Researcher: The target is an HTH cro/C1-type domain-containing protein from Mycobacterium, possibly just one domain of it.

Target sequence: MAQLEPSHPATTYFAERLQELASTTNVRTHDDSGQVRKMTPLRLQKLLKEQAPDLPVSQTQIYRYYHGEAAPRLDVVWELAHLLGVSPRAFLPE

The starting antibody Fv: VH: EVQLVESGGGLVQPGGSLRLSCAASGFTFSNYDMHWVRQAPGKGLEWVAYIIIGSGDTYYADSVKGRFTISADTSKNTAYLQMNSLRAEDTAVYYCARSSWIDIGGILIPSAMDYWGQGTLVTVSS VL: DIQMTQSPSSLSASVGDRVTITCRASQSNLFNFAWYQQKPGKAPKLLIYSANRLQSGVPSRFSGSRSGTDFTLTISSLQPEDFATYYCQQINSNRWTFGQGTKVEIK

The predicted pose of the binder on its target:
């Protein structure tokens, strides 16, 4: 795999906030017989697709946002914030 | 019609024990999670405990951890709160409540307490 | 632990007034955020879930919103039956936390 450039501090901050929010969130899936699981990038992508089907975010893109490898567009930030129950401002450093 | 009916409240001495019951009807019990929330006289709401019916996992407020045990019997559609080592500060009206999970694209997300019982009074006094 | 600051603790308003109640969460997490109404001698009643979604059967004069860590309940035109105490709630790490309550008195 190619070595990625170091991320801008704002991109790193976004990823850290997203990981923190995901790590404290319990979900279930019907396929797990009701077992409690943690939020994952894949689950975030599925929820985002249901919430905003006109905003095409691939599994690869959400993975990159989650790990600080790419900066999301503002519309993606807005929809992720809405999905997670926080203000879009939560994803920006002071 | 959704109903939650608490019972088992009463007067008990400090150090004593009491078991509360919450009989549920009008919904599929295993699709919901059950909570106990208490309210001391003239005070606000305090979450006490909940059980995730599907997994059996239980969670407690720090103020009751080690003294209270929440459980459920799905064959009876009933949740319980076993309260041991009771203290005067445990005096309150105890509500049971259910919470649901919102299904979004096959992912179930926790939601709010959408139905509450009318409460049962527990008084801890000498 | 998670801290919630609900404000004001009480308020008086006239019928028809726009009323706002605010909760500030001390920590940003993926939660459902909810608002409840409680009338004297009654169990709480859910008004708003998921921060801004109206529970079935609740009048449309109630609404919820968020800005960062600030969550707001708004009653657009206060009615006599809205005399009650209001509680916010959040979920974090499988712990459910209520605000201290706001008593709304109708003048």
């Amino acid at each position: 795999m190619a070595q990625l450039e170091p991320s801008h501090p704002a991109t790193t901050y976004f990823a850290e906030r997203l990981q923190e929010l995901a790590s404290t969130t319990n979900v279930r899936t019907h396929d797990d017989s009701g077992q409690v699981r943690k939020m994952t990038p894949l689950r975030l992508q599925k929820l985002l697709k249901e919430q905003a089907p006109d905003l095409p975010v691939s599994q690869t893109q959400i993975y990159r946002y989650y790990h600080g490898e790419a900066a999301p567009r503002l519309d993606v930030v807005w929809e992720l914030a809405h999905l997670l129950g926080v203000s879009p401002r939560a994803f920006l450093p002071e | 019609e959704v109903q939650l009916v608490e019972s088992g409240g009463g007067l008990v001495q400090p150090g004593g024990s009491l078991r509360l019951s919450c009989a549920a009807s009008g919904f599929t019990f295993s699709n919901y999670d059950m909570h106990w929330v208490r309210q001391a006289p003239g005070k606000g709401l305090e979450w006490v405990a909940y059980i995730i019916i599907g997994s059996g996992d239980t969670y407690y407020a720090d103020s009751v951890k080690g003294r209270f045990t929440i459980s459920a019997d799905t064959s009876k559609n009933t949740a319980y709160l076993q309260m041991n080592s009771l203290r005067a500060e445990d005096t309150a009206v105890y509500y049971c409540a259910r919470s649901s999970w919102i299904d979004i694209g096959g992912i179930l997300i926790p939601s709010a307490m959408d139905y509450w019982g009318q409460g049962t009074l527990v008084t801890v006094s000498s | 632990d998670i801290q919630m600051t609900q404000s004001p603790s009480s308020l008086s308003a006239s019928v028809g007034d726009r009323v706002t109640i605010t909760c500030r969460a001390s920590q940003s997490n993926l939660f459902n955020f909810a608002w409840y109404q409680q009338k004297p001698g009654k169990a709480p009643k859910l008004l708003i879930y998921s921060a801004n979604r109206l529970q079935s059967g609740v009048p449309s004069r109630f609404s919820g919103s968020r800005s960062g860590t600030d969550f707001t309940l708004t009653i657009s035109s206060l009615q006599p039956e809205d005399f009650a105490t209001y509680y916010c709630q959040q979920i974090n790490s499988n712990r459910w936390t209520f605000g201290q309550g706001t008593k709304v008195e109708i003048k």

Where is the site?

Modeller: It spans a strand and loop around N26 to H30, a helix running through R43 to Q51, and the stretch from H82 to S87. Target residues have no prefix; H: and L: mark the antibody's heavy and light chains, each numbered sequentially. Every structure and binding outcome here is computed, and none is measured.

Researcher: Each trial starts from the best design so far, the parent. What does H:I107R do in CDR-H3?

Modeller: It is predicted to diminish binding sharply. The isoleucine lies against V27, R43 and L47, whereas arginine leaves no reliable pose. A long, positive side chain probably suits neither the hydrophobic residues nor neighbouring R43.

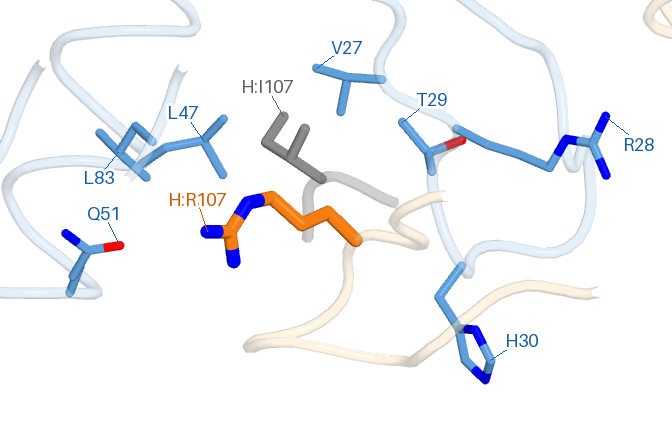
H:I107R near V27, R28 and L47, with the old side chain gray, the new one orange and target residues blue. Only one of the repeated predictions is pictured each time, with dashes for its possible hydrogen bonds; the text follows the consensus of the predictions, so the two can differ.

Researcher: And H:I107V, with H:I53N in CDR-H2?

Modeller: The pair is predicted to boost binding and becomes the parent. The smaller valine keeps isoleucine's partners and adds K46, while H:N53 grazes R28 from a previously idle position. The pose shifts: H:W101 reaches N26, L:Q27 meets V86 and L:N29 hydrogen-bonds to the L83 backbone, though L:R66 loses its bond to H82. Neither change can take sole credit.

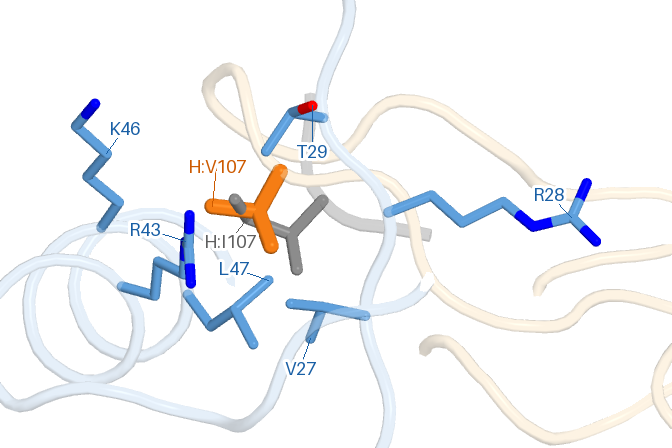
H:I107V with V27, R43, K46 and L47.

Researcher: What about L:L30K in CDR-L1?

Modeller: It is predicted to be advantageous, so it carries forward. Leucine only brushes Q51; lysine brushes E50 too, and L:N94 gains a hydrogen bond to N26. Positive charge near E50 may help, although no salt bridge appears.

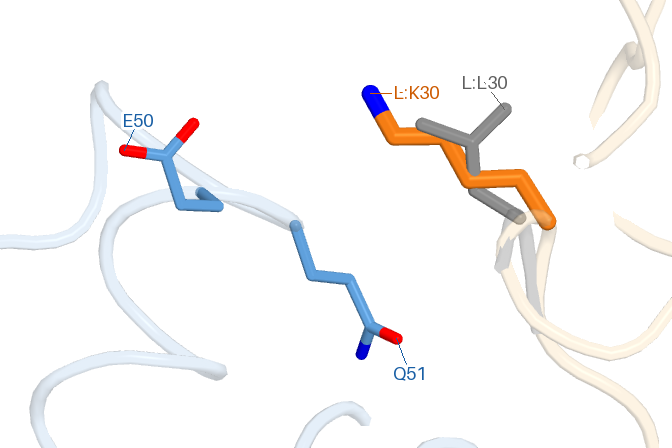
L:L30K beside E50 and Q51.

Researcher: Next door, L:F31M?

Modeller: That is predicted to be highly damaging. Phenylalanine spans E50, Q51 and L83, but methionine holds only L83, and L:N29 and L:N94 lose bonds to the target backbone. The broad ring seems to bridge two helices as a flexible chain cannot.

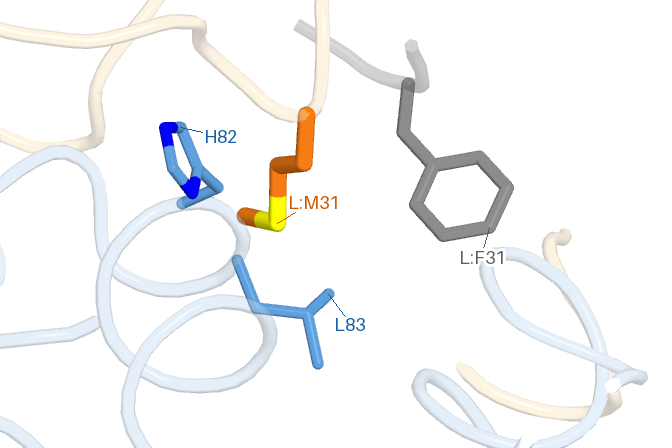
L:F31M with H82 and L83, the old binder laid onto the new pose.

Researcher: How does H:V107Y fare?

Modeller: It is predicted to diminish binding greatly. Valine nestles among V27, R43, K46 and L47; with tyrosine, no dependable pose emerges. The ring is probably too bulky for that space.

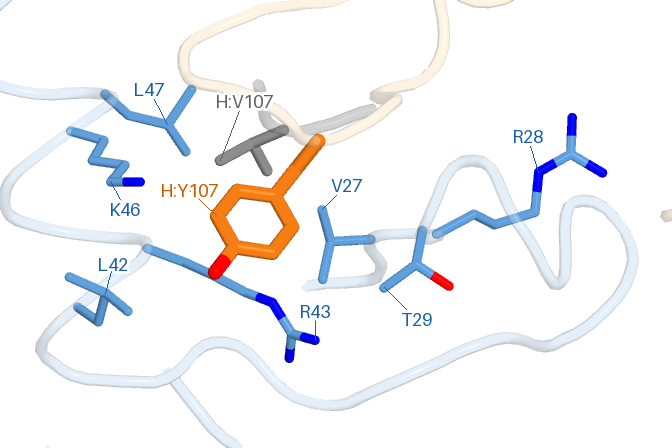
H:V107Y among V27, R43, K46 and L47.

Researcher: Take H:G54S in CDR-H2, L:R53K in CDR-L2 and L:S93N in CDR-L3.

Modeller: Together they are predicted to boost binding, and all three join the parent. H:S54 lightly touches G34 and V36, where glycine had no steady contact. L:N93 extends serine's faint contact with L84 to L21, T24 and T25, while L:53 stays out of contact. New backbone hydrogen bonds link H:N31 with R28 and L:N92 with G85, perhaps outweighing losses that include H:D33's salt bridge to R28. The individual contributions are unresolved.

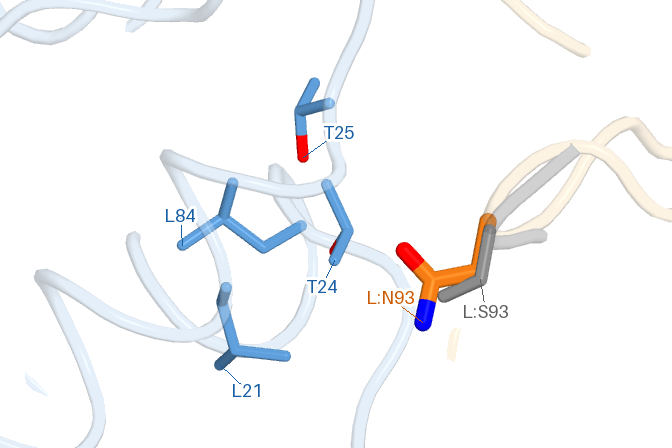
L:S93N near L21, T24, T25 and L84.

Researcher: What about H:I102V and H:V107L in CDR-H3, plus L:A51F in CDR-L2?

Modeller: The combination is predicted to be severely damaging, and its pose is uncertain. Of the original residues, only H:V107 has steady target contacts. Leucine's different branching may fit poorly there, but the other changes could disturb the loops.

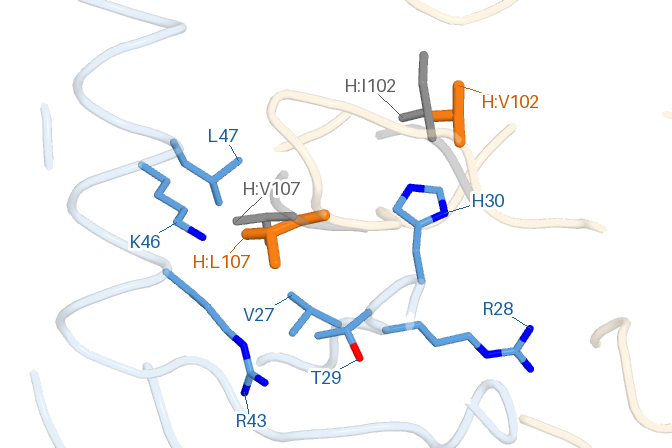
H:V107L and H:I102V, with V27, R43, K46 and L47.

Researcher: And L:N29K in CDR-L1?

Modeller: This is predicted to diminish binding substantially. Asparagine rests on L83 and hydrogen-bonds to the H82 and L83 backbone. Lysine merely skims that area, and a new bond from L:S28 to H82 apparently cannot compensate. A short amide seems well matched to this helix end.

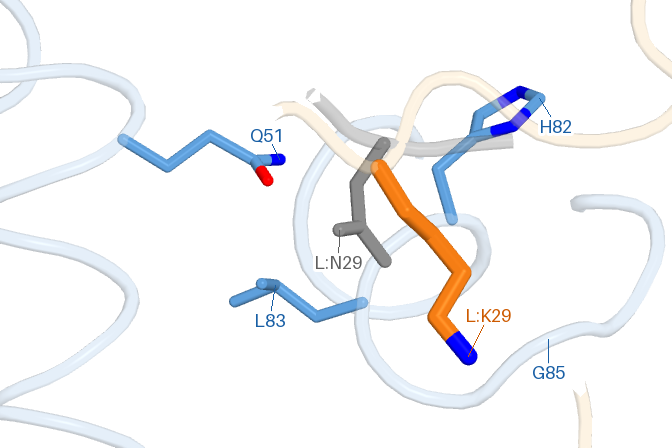
L:N29K near Q51, H82, L83 and G85.

Researcher: Consider H:N31S in CDR-H1, with H:V107I and L:N94D in CDR-L3.

Modeller: They are predicted to be very damaging. Isoleucine keeps all of valine's partners. However, H:S31 loses asparagine's hydrogen bonds to R28, and L:D94 loses those to N26 and the T24 backbone. Aspartate's side chain cannot donate hydrogen bonds as an amide does. The polar losses are the likelier cause, though neither is isolated.

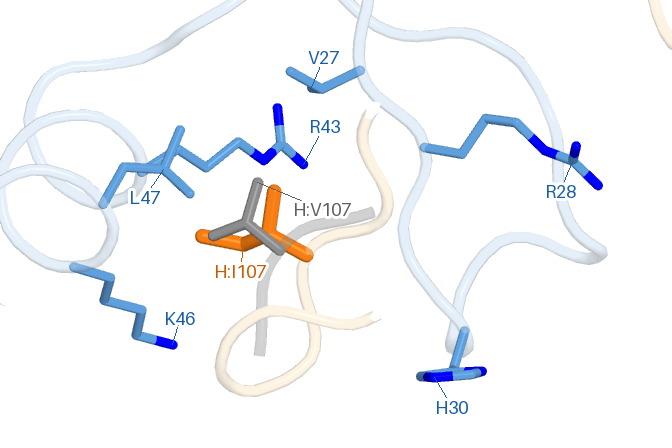
H:V107I with V27, R43, K46 and L47.

Researcher: What follows from H:W101V and H:I109A, both in CDR-H3?

Modeller: They are predicted to diminish binding drastically, leaving no credible pose. In the parent, tryptophan covers N26, V27 and R28, and isoleucine leans on L47. Shrinking both probably removes too much packing surface.

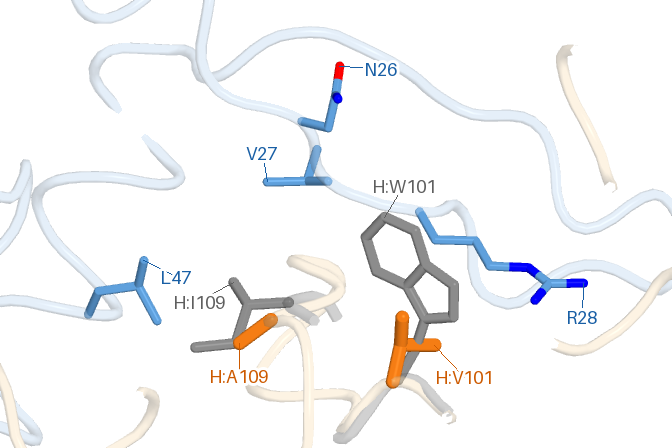
H:W101V and H:I109A with N26, V27, R28 and L47, the variant laid onto the earlier pose.

Researcher: And H:D103L and H:L108Q in that loop, with L:N94S?

Modeller: That set is predicted to be strongly damaging. H:L103 trades aspartate's hydrogen bond to H30 for packing. H:Q108 keeps leucine's backbone bond and packing with R28 but loses H30. L:S94 only grazes T24 and N26, where asparagine made hydrogen bonds. Any of these losses could contribute.

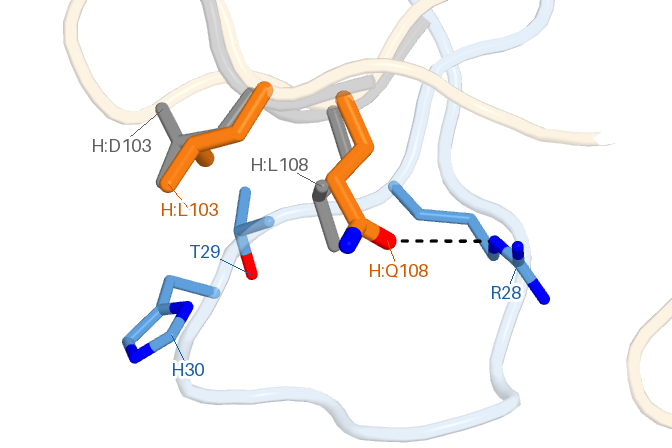
H:L108Q and H:D103L beside R28, T29 and H30.

Researcher: How about H:L108E with L:N29I?

Modeller: The pair is predicted to diminish binding steeply, and no trustworthy pose remains. Glutamate puts charge where leucine meets R28 and H30, while isoleucine lacks the amide that can bond to the H82 and L83 backbone. This trial alone cannot separate them.

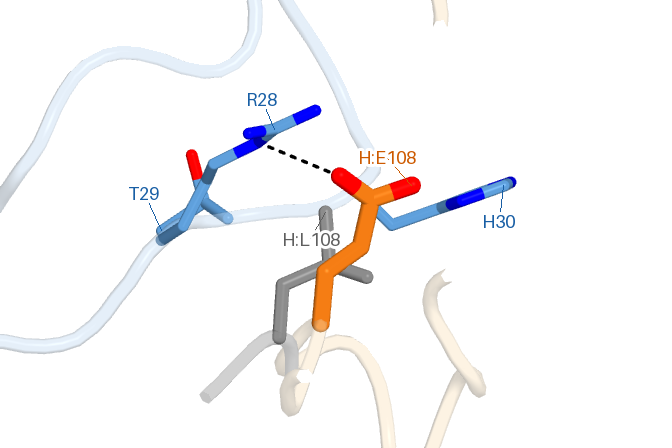
H:L108E near R28, T29 and H30.

Researcher: And H:L108E with H:Y59R in CDR-H2?

Modeller: This is predicted to be tolerated, with binding about level, so the parent stays. Glutamate preserves leucine's contacts and adds a salt bridge to R28. H:R59 bonds to the T24 backbone, replacing tyrosine's bond to N26, while L:N92 and L:N94 lose bonds to G85 and N26. Gains and losses may cancel. Since glutamate can fit here, L:N29I becomes the stronger suspect in the previous trial.

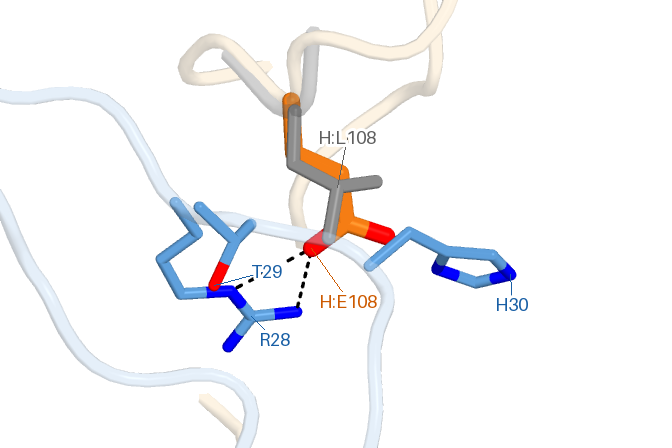
H:L108E with R28, T29 and H30.

Researcher: What of H:G105R in CDR-H3 and L:Q27S in CDR-L1?

Modeller: They are predicted to be heavily damaging. Where glycine skims K46 and E50, arginine packs closely and forms a salt bridge with E50, but approaches positive K49. Serine gives up glutamine's packing on V86 and S87 for a bond to the H82 backbone, which L:N29 loses. Repulsion, lost glycine flexibility or lost packing could be responsible.

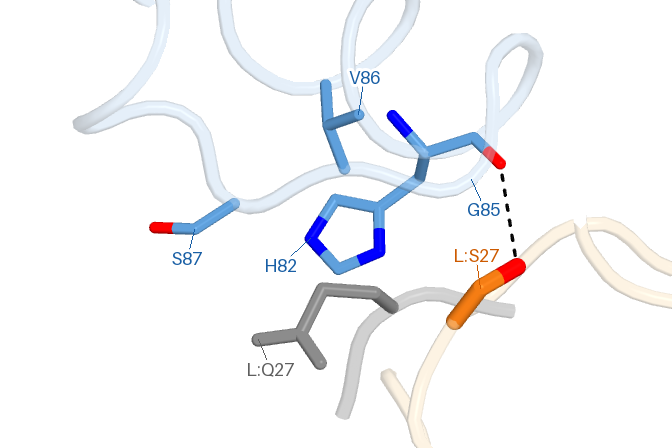
L:Q27S near H82, G85, V86 and S87.

Researcher: And H:I104M in CDR-H3, with L:F31S?

Modeller: These are predicted to diminish binding markedly. Methionine retains isoleucine's contacts with L47 and E50. Serine hydrogen-bonds to Q51 but gives up the ring's packing, and neighbouring L:Q27 and L:N29 lose contacts. That echoes L:F31M and points toward the missing ring, without clearing H:I104M.

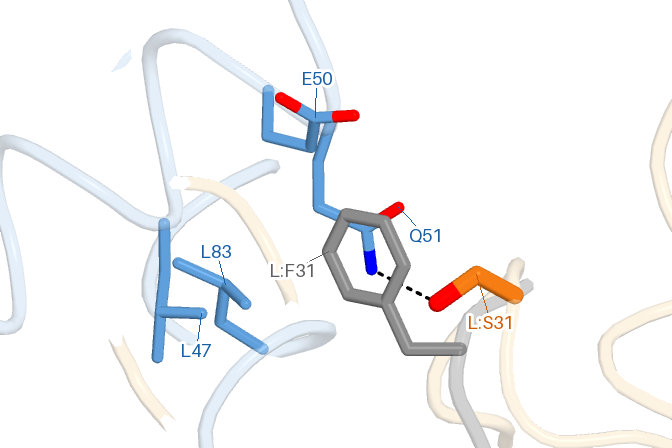
L:F31S with L47, E50, Q51 and L83.

Researcher: What does H:W101E do alone?

Modeller: It is predicted to be deeply damaging. Glutamate forms a salt bridge with R28 but abandons tryptophan's packing across N26 to R28. The pose shifts, and despite new bonds elsewhere, H:N31, H:S55 and H:Y59 lose contacts. Broad coverage of this strand appears to matter more than charge pairing.

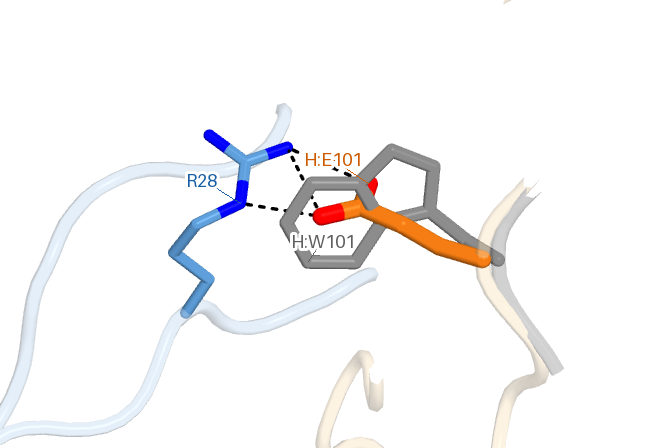
H:W101E beside R28, the old binder laid onto the new pose.

Researcher: And H:W101G, H:I104K and L:Q27V together?

Modeller: They are predicted to diminish binding severely, with no convincing pose. Glycine removes the ring from the strand, lysine brings charge beside L47, and valine shortens the side chain that reaches V86 and S87. Losing tryptophan could be enough, but the causes are entangled.

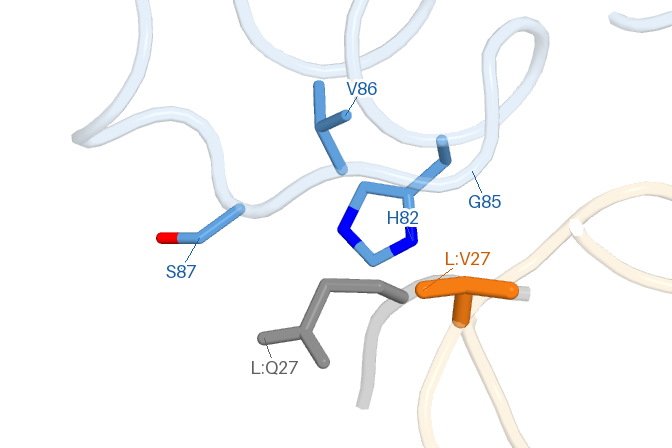
L:Q27V near H82, G85, V86 and S87.

Researcher: Which design comes out best?

Modeller: The one carrying H:I53N, H:G54S, H:I107V, L:L30K, L:R53K and L:S93N. It is predicted to bind far better than the start, with a confidently modelled interface.

Its sequence: VH: EVQLVESGGGLVQPGGSLRLSCAASGFTFSNYDMHWVRQAPGKGLEWVAYIINSSGDTYYADSVKGRFTISADTSKNTAYLQMNSLRAEDTAVYYCARSSWIDIGGVLIPSAMDYWGQGTLVTVSS VL: DIQMTQSPSSLSASVGDRVTITCRASQSNKFNFAWYQQKPGKAPKLLIYSANKLQSGVPSRFSGSRSGTDFTLTISSLQPEDFATYYCQQINNNRWTFGQGTKVEIK

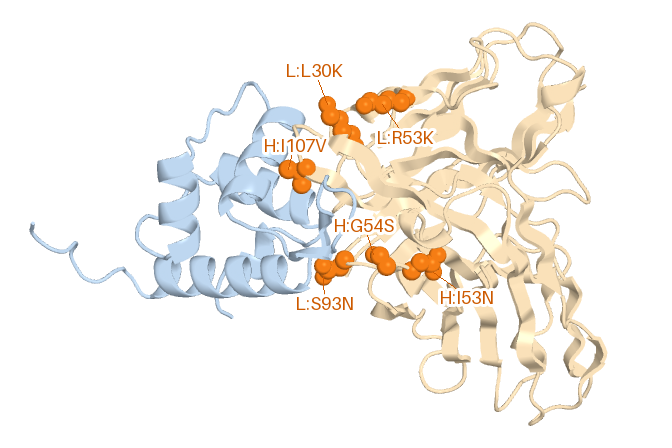
The whole final complex, with the target pale blue, the binder pale orange and side chains that differ from the start as orange spheres.

Researcher: So what does this target want from a binder?

Modeller: The predictions favor broad aromatic side chains: tryptophan at H:101 across N26 to R28, and phenylalanine at L:31 between E50, Q51 and L83. Around L47 they favor compact hydrophobic packing, with valine at H:107 flanked by H:I104 and H:I109. H:108 bonds to R28 through its backbone and can accommodate leucine or, in one combination, glutamate.

They also favor short amides, most clearly asparagine at L:29 against the H82 and L83 backbone. The evidence for H:N31 at R28 and L:N94 at T24 and N26 is less direct. Lysine suits L:30, near E50. The predictions argue against arginine or tyrosine at H:107, lysine at L:29, and trading either aromatic ring for an isolated salt bridge or hydrogen bond.